Interviewer: The target is small ribosomal subunit protein bS20, with the sequence: MANHKSAQKRIRQTKTRTERNRYYKTRIKNIVRDLREAVLNKDVAKAQEALKIANKELHKYVSKGILKKNTAARKVSRLNASVKKIAQSA

The starting minibinder is: HIHGPDLTPEERREREEAIAILETIHEILEDLDEALFQALYATFTALQETPESAGGRREELRRMIRILKAARRTVRRMISEVEDEIKRLELELE

In silico complex, binder last:
């Protein structure tokens, strides 16, 4: 009864969810890259802005189940420490 | 969806276990990349603080930066390969 059409629908839904999760993972990677570049350039204002964005996005992804809570907490802690280093030097 | 026939329960379990191992490796590699970034930051800072008159020391620091950048490129490549393999295995399960 639901063999062919249900399988095609499930494949499309699975593929869409996989692409959405990859989009979020790529977005986090880009945000972290931008923050790290600001840190290397000692650009405190840009690094602090990038940290706010990273914190917001990481918490959002935990609430959506895309990222585990402990993984997100560890990432936020490390990013905050990096920004704090250059803020102390300013 | 590459696989036509359904995986056996054993075959599915094997892929799920492989994914779990790869996710552990991914976390280790991400930790290594962070450590290399911190070393790179410290070395850049040391170079900025070294007078231009200390050319030998500056060249030593530039060499360290080149090594750290090359190491990070290698680790990033390994991260990408692990991510691709996880994706391939996830597609086999779906």
């Amino acid at each position: 009864m639901a063999n062919h059409k249900s399988a095609q629908k499930r494949i499309r839904q699975t593929k869409t969810r996989t692409e959405r999760n990859r989009y979020y993972k790529t977005r986090i990677k880009n945000i972290v890259r931008d923050l790290r570049e600001a840190v290397l350039n000692k650009d405190v204002a840009k690094a602090q802005e990038a940290l706010k964005i990273a914190n917001k996005e990481l918490h959002k992804y935990v609430s959506k189940g895309i990222l585990k809570k402990n993984t997100a907490a560890r990432k936020v802690s490390r990013l905050n420490a990096s920004v704090k280093k250059i803020a102390q030097s300013a | 969806h590459i696989h036509g026939p359904d995986l056996t329960p054993e075959e599915r379990r094997e892929r799920e276990e492989a994914i779990a191992i790869l996710e552990t490796i991914h976390e280790i590699l991400e930790d290594l990349d962070e450590a290399l970034f911190q070393a790179l930051y410290a070395t850049f800072t040391a170079l900025q603080e070294t007078p231009e008159s200390a050319g030998g020391r500056r060249e030593e620091l530039r060499r360290m930066i080149r090594i750290l950048k090359a190491a990070r490129r290698t680790v990033r490549r390994m991260i990408s390969e692990v991510e691709d393999e996880i994706k391939r295995l996830e597609l086999e399960l779906e």

All structures and effects of edits are inferred from computer predictions, not measured.

What does the binder edit F44V do in the first round?

Designer: It is predicted to boost binding greatly, and the variant becomes the incumbent, the best design so far and the basis for further edits. F44, in the binder's first helix, rests against target L40. Valine only grazes that leucine, while the binder's own L40 now settles against it. The smaller side chain may let the surfaces fit more closely.

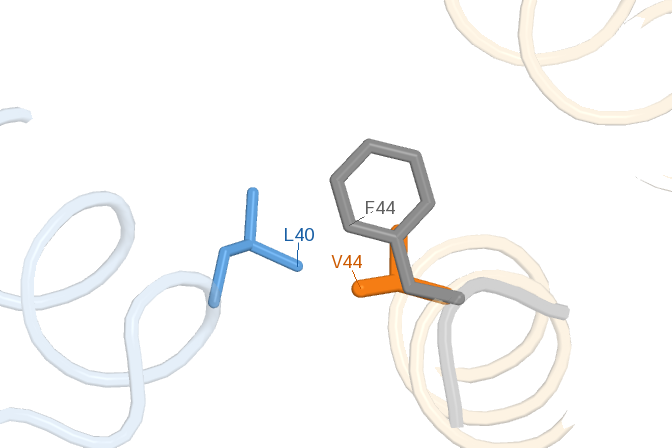
F44V beside target L40, with the old side chain gray, the new one orange and the target's residues blue. Here and below, any dashes link polar atoms that lie close in one sampled model; some don't hold up in repeat predictions, and the text doesn't count them.

Interviewer: How does E34D fare on that background?

Designer: It underperforms in silico, so E34 stays. Either acid at this first-helix position forms a salt bridge with target R36 and lies against target R78, so these contacts don't explain the drop.

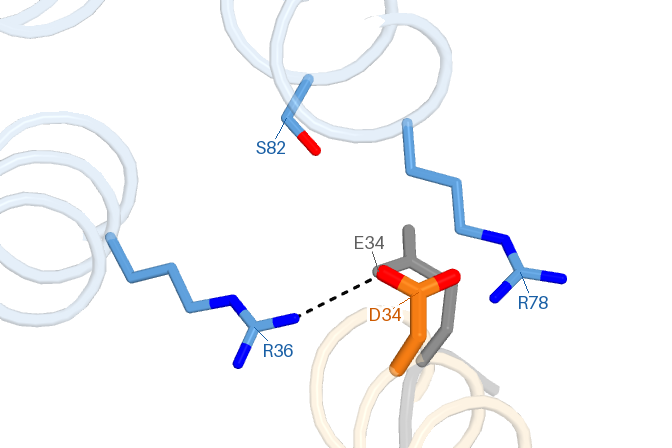
E34D with target R36, R78 and S82.

Interviewer: And the same shortening further along that helix, E27D?

Designer: Predicted binding is unchanged, and the incumbent stands. Glutamate pairs with target R74, whereas aspartate finds no lasting partner. That salt bridge appears dispensable.

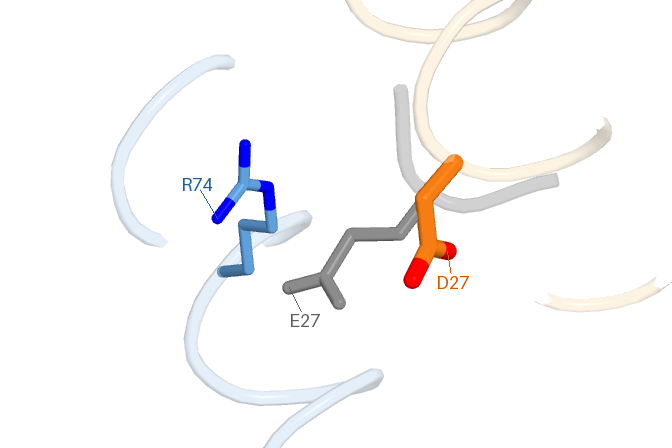
E27D near target R74.

Interviewer: What about lengthening an acid, with D31E?

Designer: That is predicted to be strongly deleterious and is dropped. From the first helix, D31 bridges to target R74 and R78, while glutamate holds only R78. The charge is the same, so the extra methylene may place the carboxylate poorly in this design.

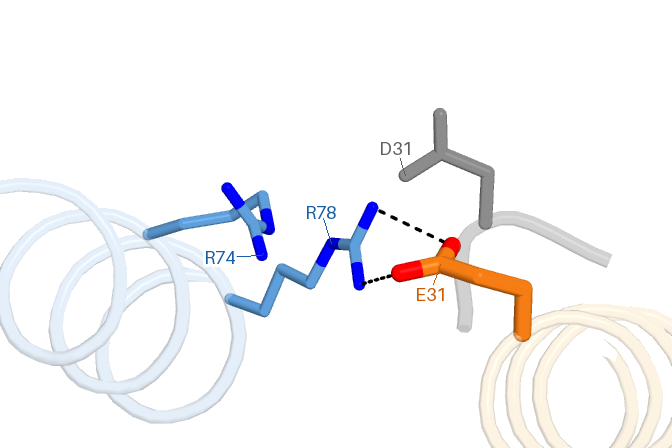
D31E with target R74 and R78.

Interviewer: What happens with Y41M?

Designer: Predicted binding is sharply reduced, so tyrosine stays. Its ring extends from the first helix across target V39, K42, K85 and I86. With methionine, the binder cannot be placed reliably on the target. A flexible chain may cover this patch poorly, but there are no trustworthy new contacts to check.

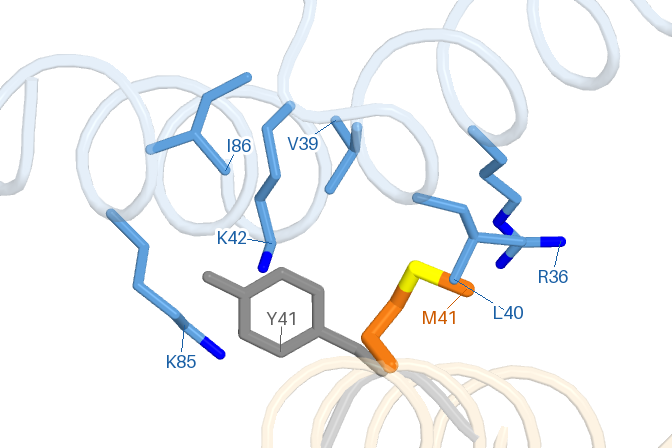
Y41M laid onto the earlier design's pose, with target R36, V39, L40, K42, K85 and I86.

Interviewer: And F37L, one helical turn away?

Designer: It is predicted to destabilize the complex severely and is set aside. F37 lies against target R36, V39 and L40, and the leucine variant has no dependable docking position. Leucine is still hydrophobic, which suggests that the ring's size or flat shape matters.

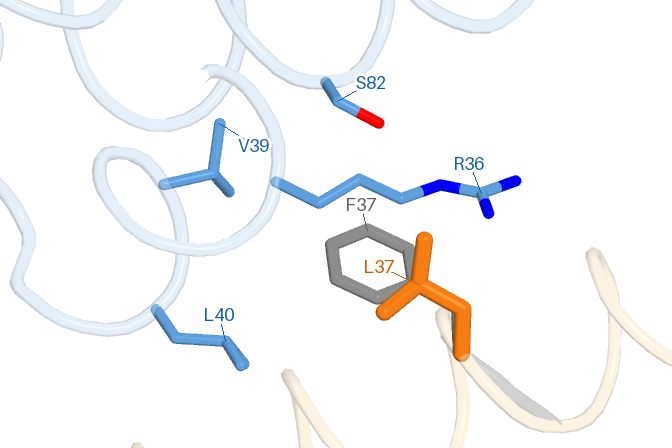
F37L laid onto the earlier design's pose, with target R36, V39, L40 and S82.

Interviewer: How does the pair D31Q/R76W do?

Designer: Together they are predicted to diminish binding, and neither is kept. Neutral glutamine gives up the salt bridges to target R74 and R78. Position 76, on the binder's second helix, has no persistent target contact before or after. Elsewhere, binder Q38 loses its hydrogen bond to target S82, and binder Q48 leans on target K42. The lost charge pairing could contribute, but the edits' effects cannot be separated.

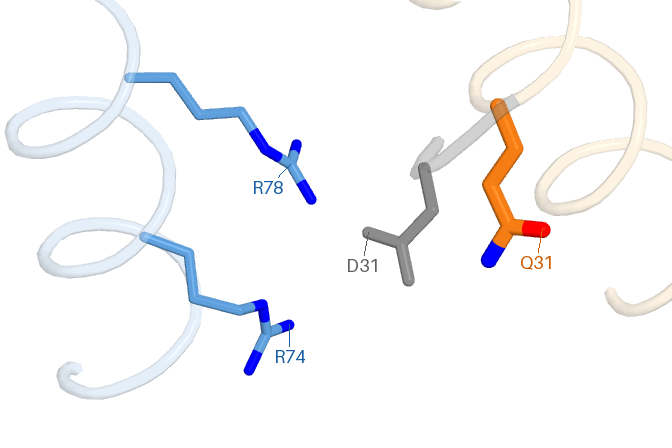
D31Q with target R74 and R78.

Interviewer: What does the round with K87F show?

Designer: Predicted binding is greatly improved, and K87F joins F44V in the incumbent. The lysine, on the second helix, sits near target R22, another positive charge. Phenylalanine instead nestles against target R17, T18 and N21. Binder S80 also gains hydrogen bonding to target K25, and binder E83 trades its salt bridge with target K29 for contact with K25. Relief of repulsion and new packing plausibly both help.

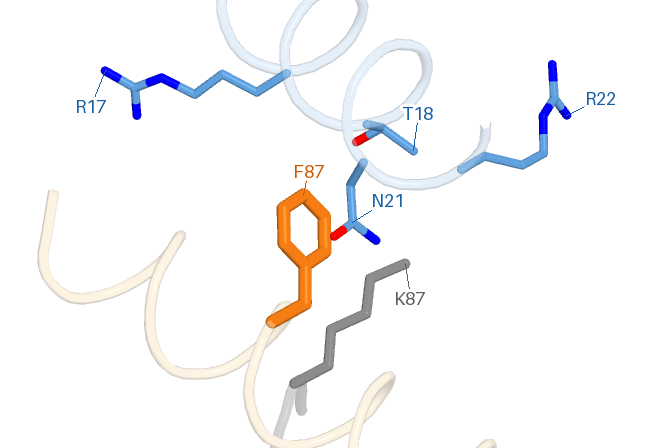
K87F with target R17, T18, N21 and R22.

Interviewer: Back on the first helix, what about E34I?

Designer: It underperforms badly in silico, so glutamate remains. E34 pairs with target R36 and rests along target R78, while the isoleucine variant yields no reliable arrangement of the complex. A branched, nonpolar side chain probably suits this spot between arginines poorly.

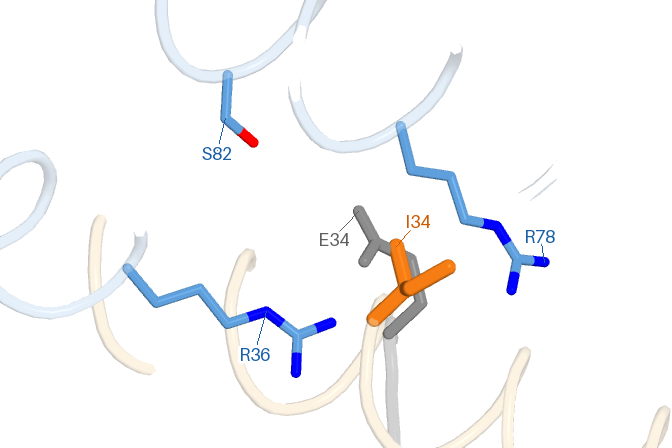
E34I laid onto the earlier design's pose, with target R36, R78 and S82.

Interviewer: What comes of E27R/R72M?

Designer: The pair is predicted to be beneficial, and both edits enter the incumbent. E27 by now only brushes target R74, whereas arginine lies against it despite their shared charge. On the second helix, methionine replaces a positive charge near target R36 and makes only light contact, though binder R76 now comes close to that arginine. Better packing or reduced repulsion could be responsible, and neither edit can be credited alone.

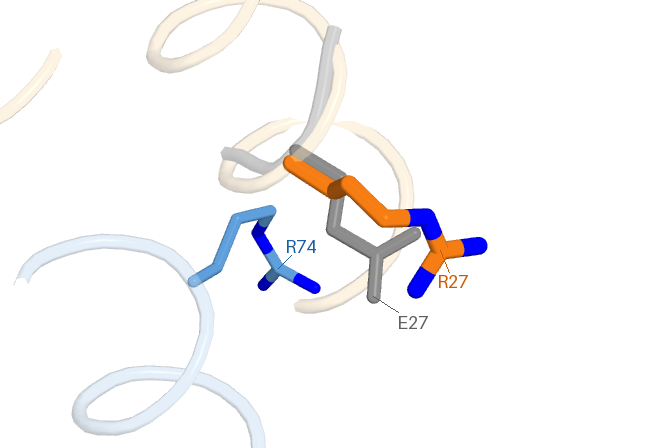
E27R beside target R74.

Interviewer: How does D31I behave in this incumbent?

Designer: It is predicted to be neutral, so D31 is retained. The aspartate's salt bridge to target R78 gives way to a glancing contact, but binder E30 picks up bridges to target R74 and R78. That neighbor may compensate, so the earlier losses with edits at 31 need not mean aspartate is essential.

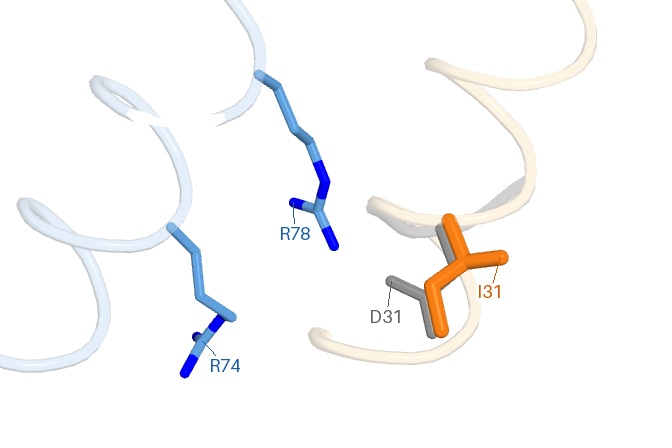
D31I with target R74 and R78.

Interviewer: And E34D again, on the present background?

Designer: This time predicted binding is unchanged, and the incumbent keeps E34. Aspartate still lies against target R78, and its salt bridge moves there from target R36. Binder E30 gains a backbone hydrogen bond with target R78 and binder D31 a bridge to target R74, while binder Q38 lets go of target S82. The cost of a shorter acid seems to depend on the surrounding sequence.

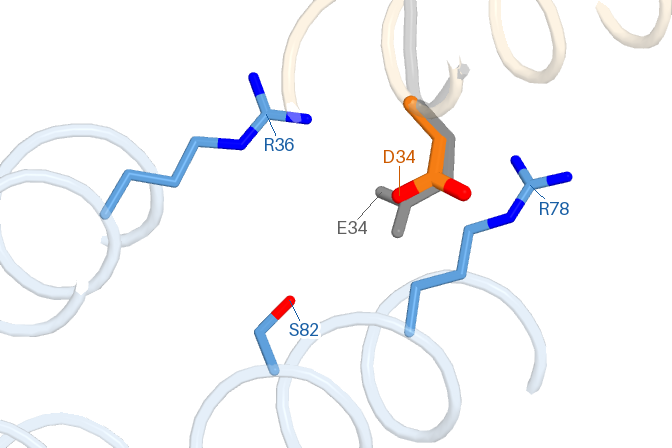
E34D with target R36, R78 and S82.

Interviewer: What is the effect of Y41L?

Designer: It performs on a par with the incumbent in silico and is not adopted. Leucine keeps tyrosine's contacts with target V39 and L40 but loses K42, K85 and I86. Covering the hydrophobic pair may be enough here. Methionine appeared in an earlier background, so the contrast could reflect either the side chain or the intervening edits.

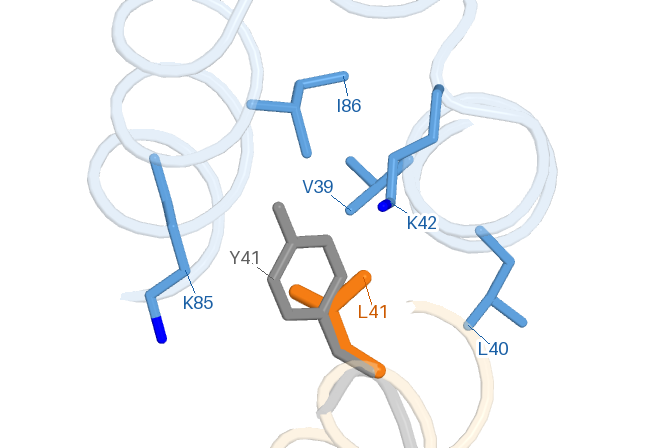
Y41L with target V39, L40, K42, K85 and I86.

Interviewer: What about the charge reversal E23R?

Designer: Predicted binding holds steady, and E23 stays. Its salt bridge from the first helix to K68, in a target loop, becomes a contact between like charges. Binder D31 gains a bridge to target R74, which may offset that loss.

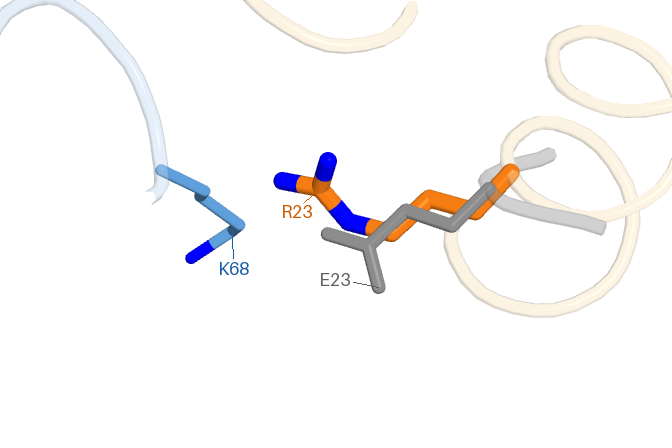
E23R beside target K68.

Interviewer: How does F37Y compare?

Designer: The edit is predicted to be neutral, leaving F37 in place. Tyrosine still lies against target R36 and L40, though no longer V39. Binder Q48 gains a hydrogen bond to the backbone of target L40, and binder Q38 loses its bond to target S82. This fits the idea that an aromatic ring is what matters at 37.

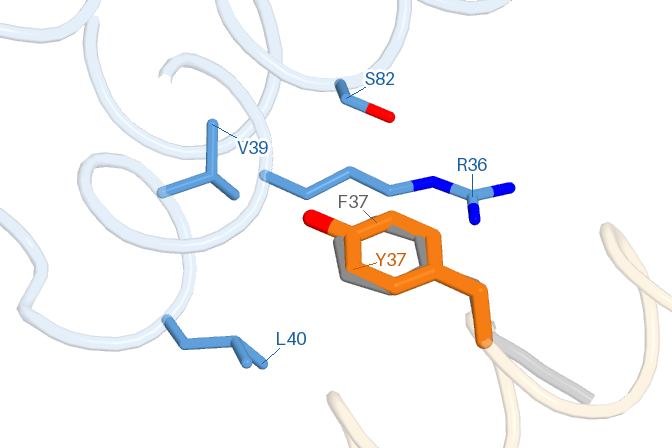
F37Y with target R36, V39, L40 and S82.

Interviewer: And F37E, an acid next to target R36?

Designer: It is predicted to diminish binding greatly and is discarded. Glutamate touches target R36 but abandons V39 and L40. Binder E34 also loses its bridge to target R36, and binder Q38 its hydrogen bonds to target S82 and K85. A new bridge from binder E30 to target R74 apparently cannot make up for this. The ring may both cover the hydrophobic patch and steady the polar contacts around it.

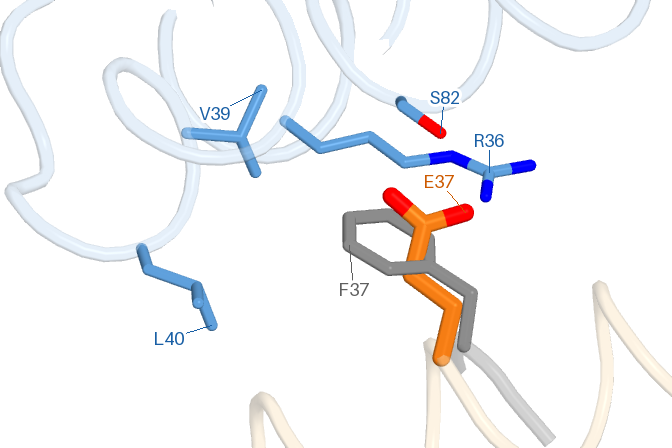
F37E with target R36, V39, L40 and S82.

Interviewer: What does E94D do at the binder's C-terminus?

Designer: It neither outperforms nor underperforms in silico, so E94 remains. Either acid pairs with target R17, perhaps because this loop position can adjust to the shorter reach.

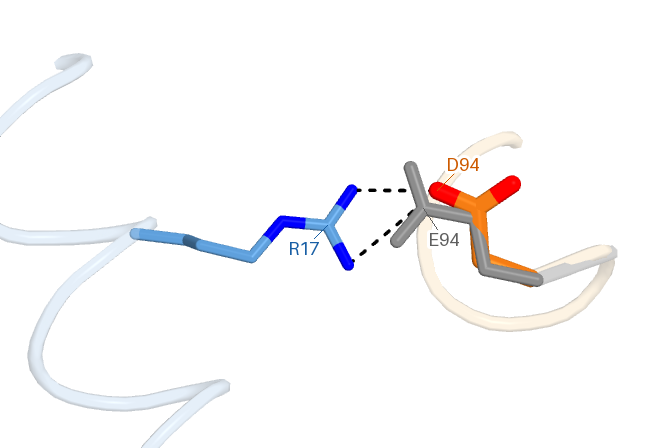
E94D beside target R17.

Interviewer: And R62E?

Designer: Predicted binding is about the same, and the incumbent stands. Neither residue at this second-helix position makes a sustained contact with the target, which probably explains why reversing the charge matters little.

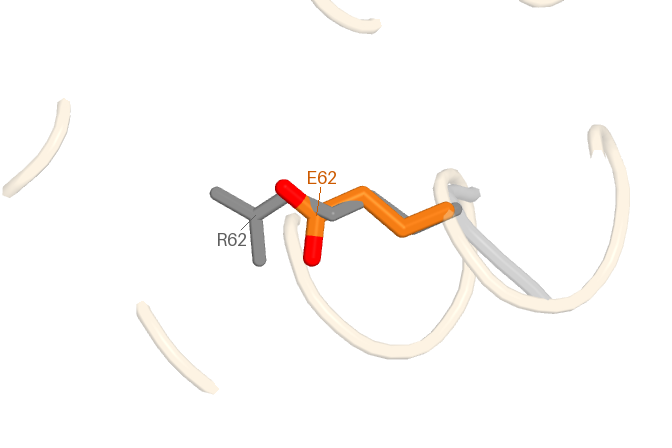
R62E, with no target residue close enough to be drawn.

Interviewer: Which design is best overall?

Designer: The one carrying E27R/F44V/R72M/K87F, which far outperforms the start in silico and has a confidently predicted interface. Its sequence is: HIHGPDLTPEERREREEAIAILETIHRILEDLDEALFQALYATVTALQETPESAGGRREELRRMIRILKAAMRTVRRMISEVEDEIFRLELELE

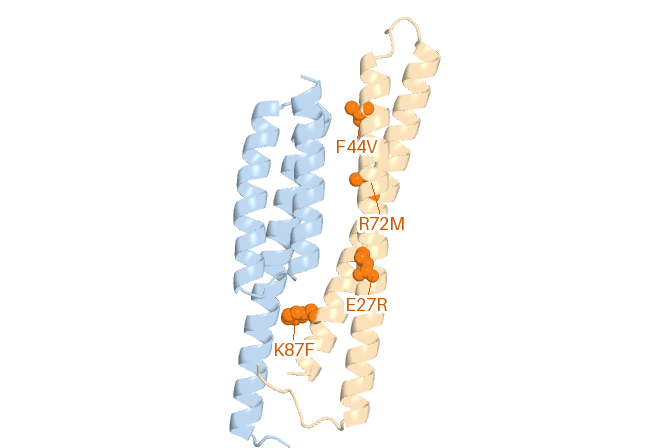
The whole final complex, with the target pale blue, the binder pale orange and side chains that differ from the start as orange spheres.

Interviewer: So what does this target want from a binder?

Designer: The predictions favor hydrophobic cover for target V39 and L40, supplied by the binder's first helix. That means an aromatic ring at 37, compact valine rather than phenylalanine at 44, and tyrosine at 41, with leucine tolerated there in the final background. Beside this patch, they favor an acid at binder position 34, between target R36 and R78, with glutamate the safer length. Aspartate is a sound choice at 31, though replaceable when binder E30 can apparently step in.

On the second helix, they favor phenylalanine at 87 against target R17, T18 and N21, over a lysine near target R22. Arginine at binder position 27 and methionine at 72 are supported only as a pair.

The choices to avoid are leucine or glutamate at 37, isoleucine at 34 and, at least in the earlier background, glutamate at 31 or methionine at 41. Binder positions 23, 62 and 94 tolerate the edits tried. Although this target surface is rich in positive charge, the largest predicted gains come from well-fitted nonpolar side chains.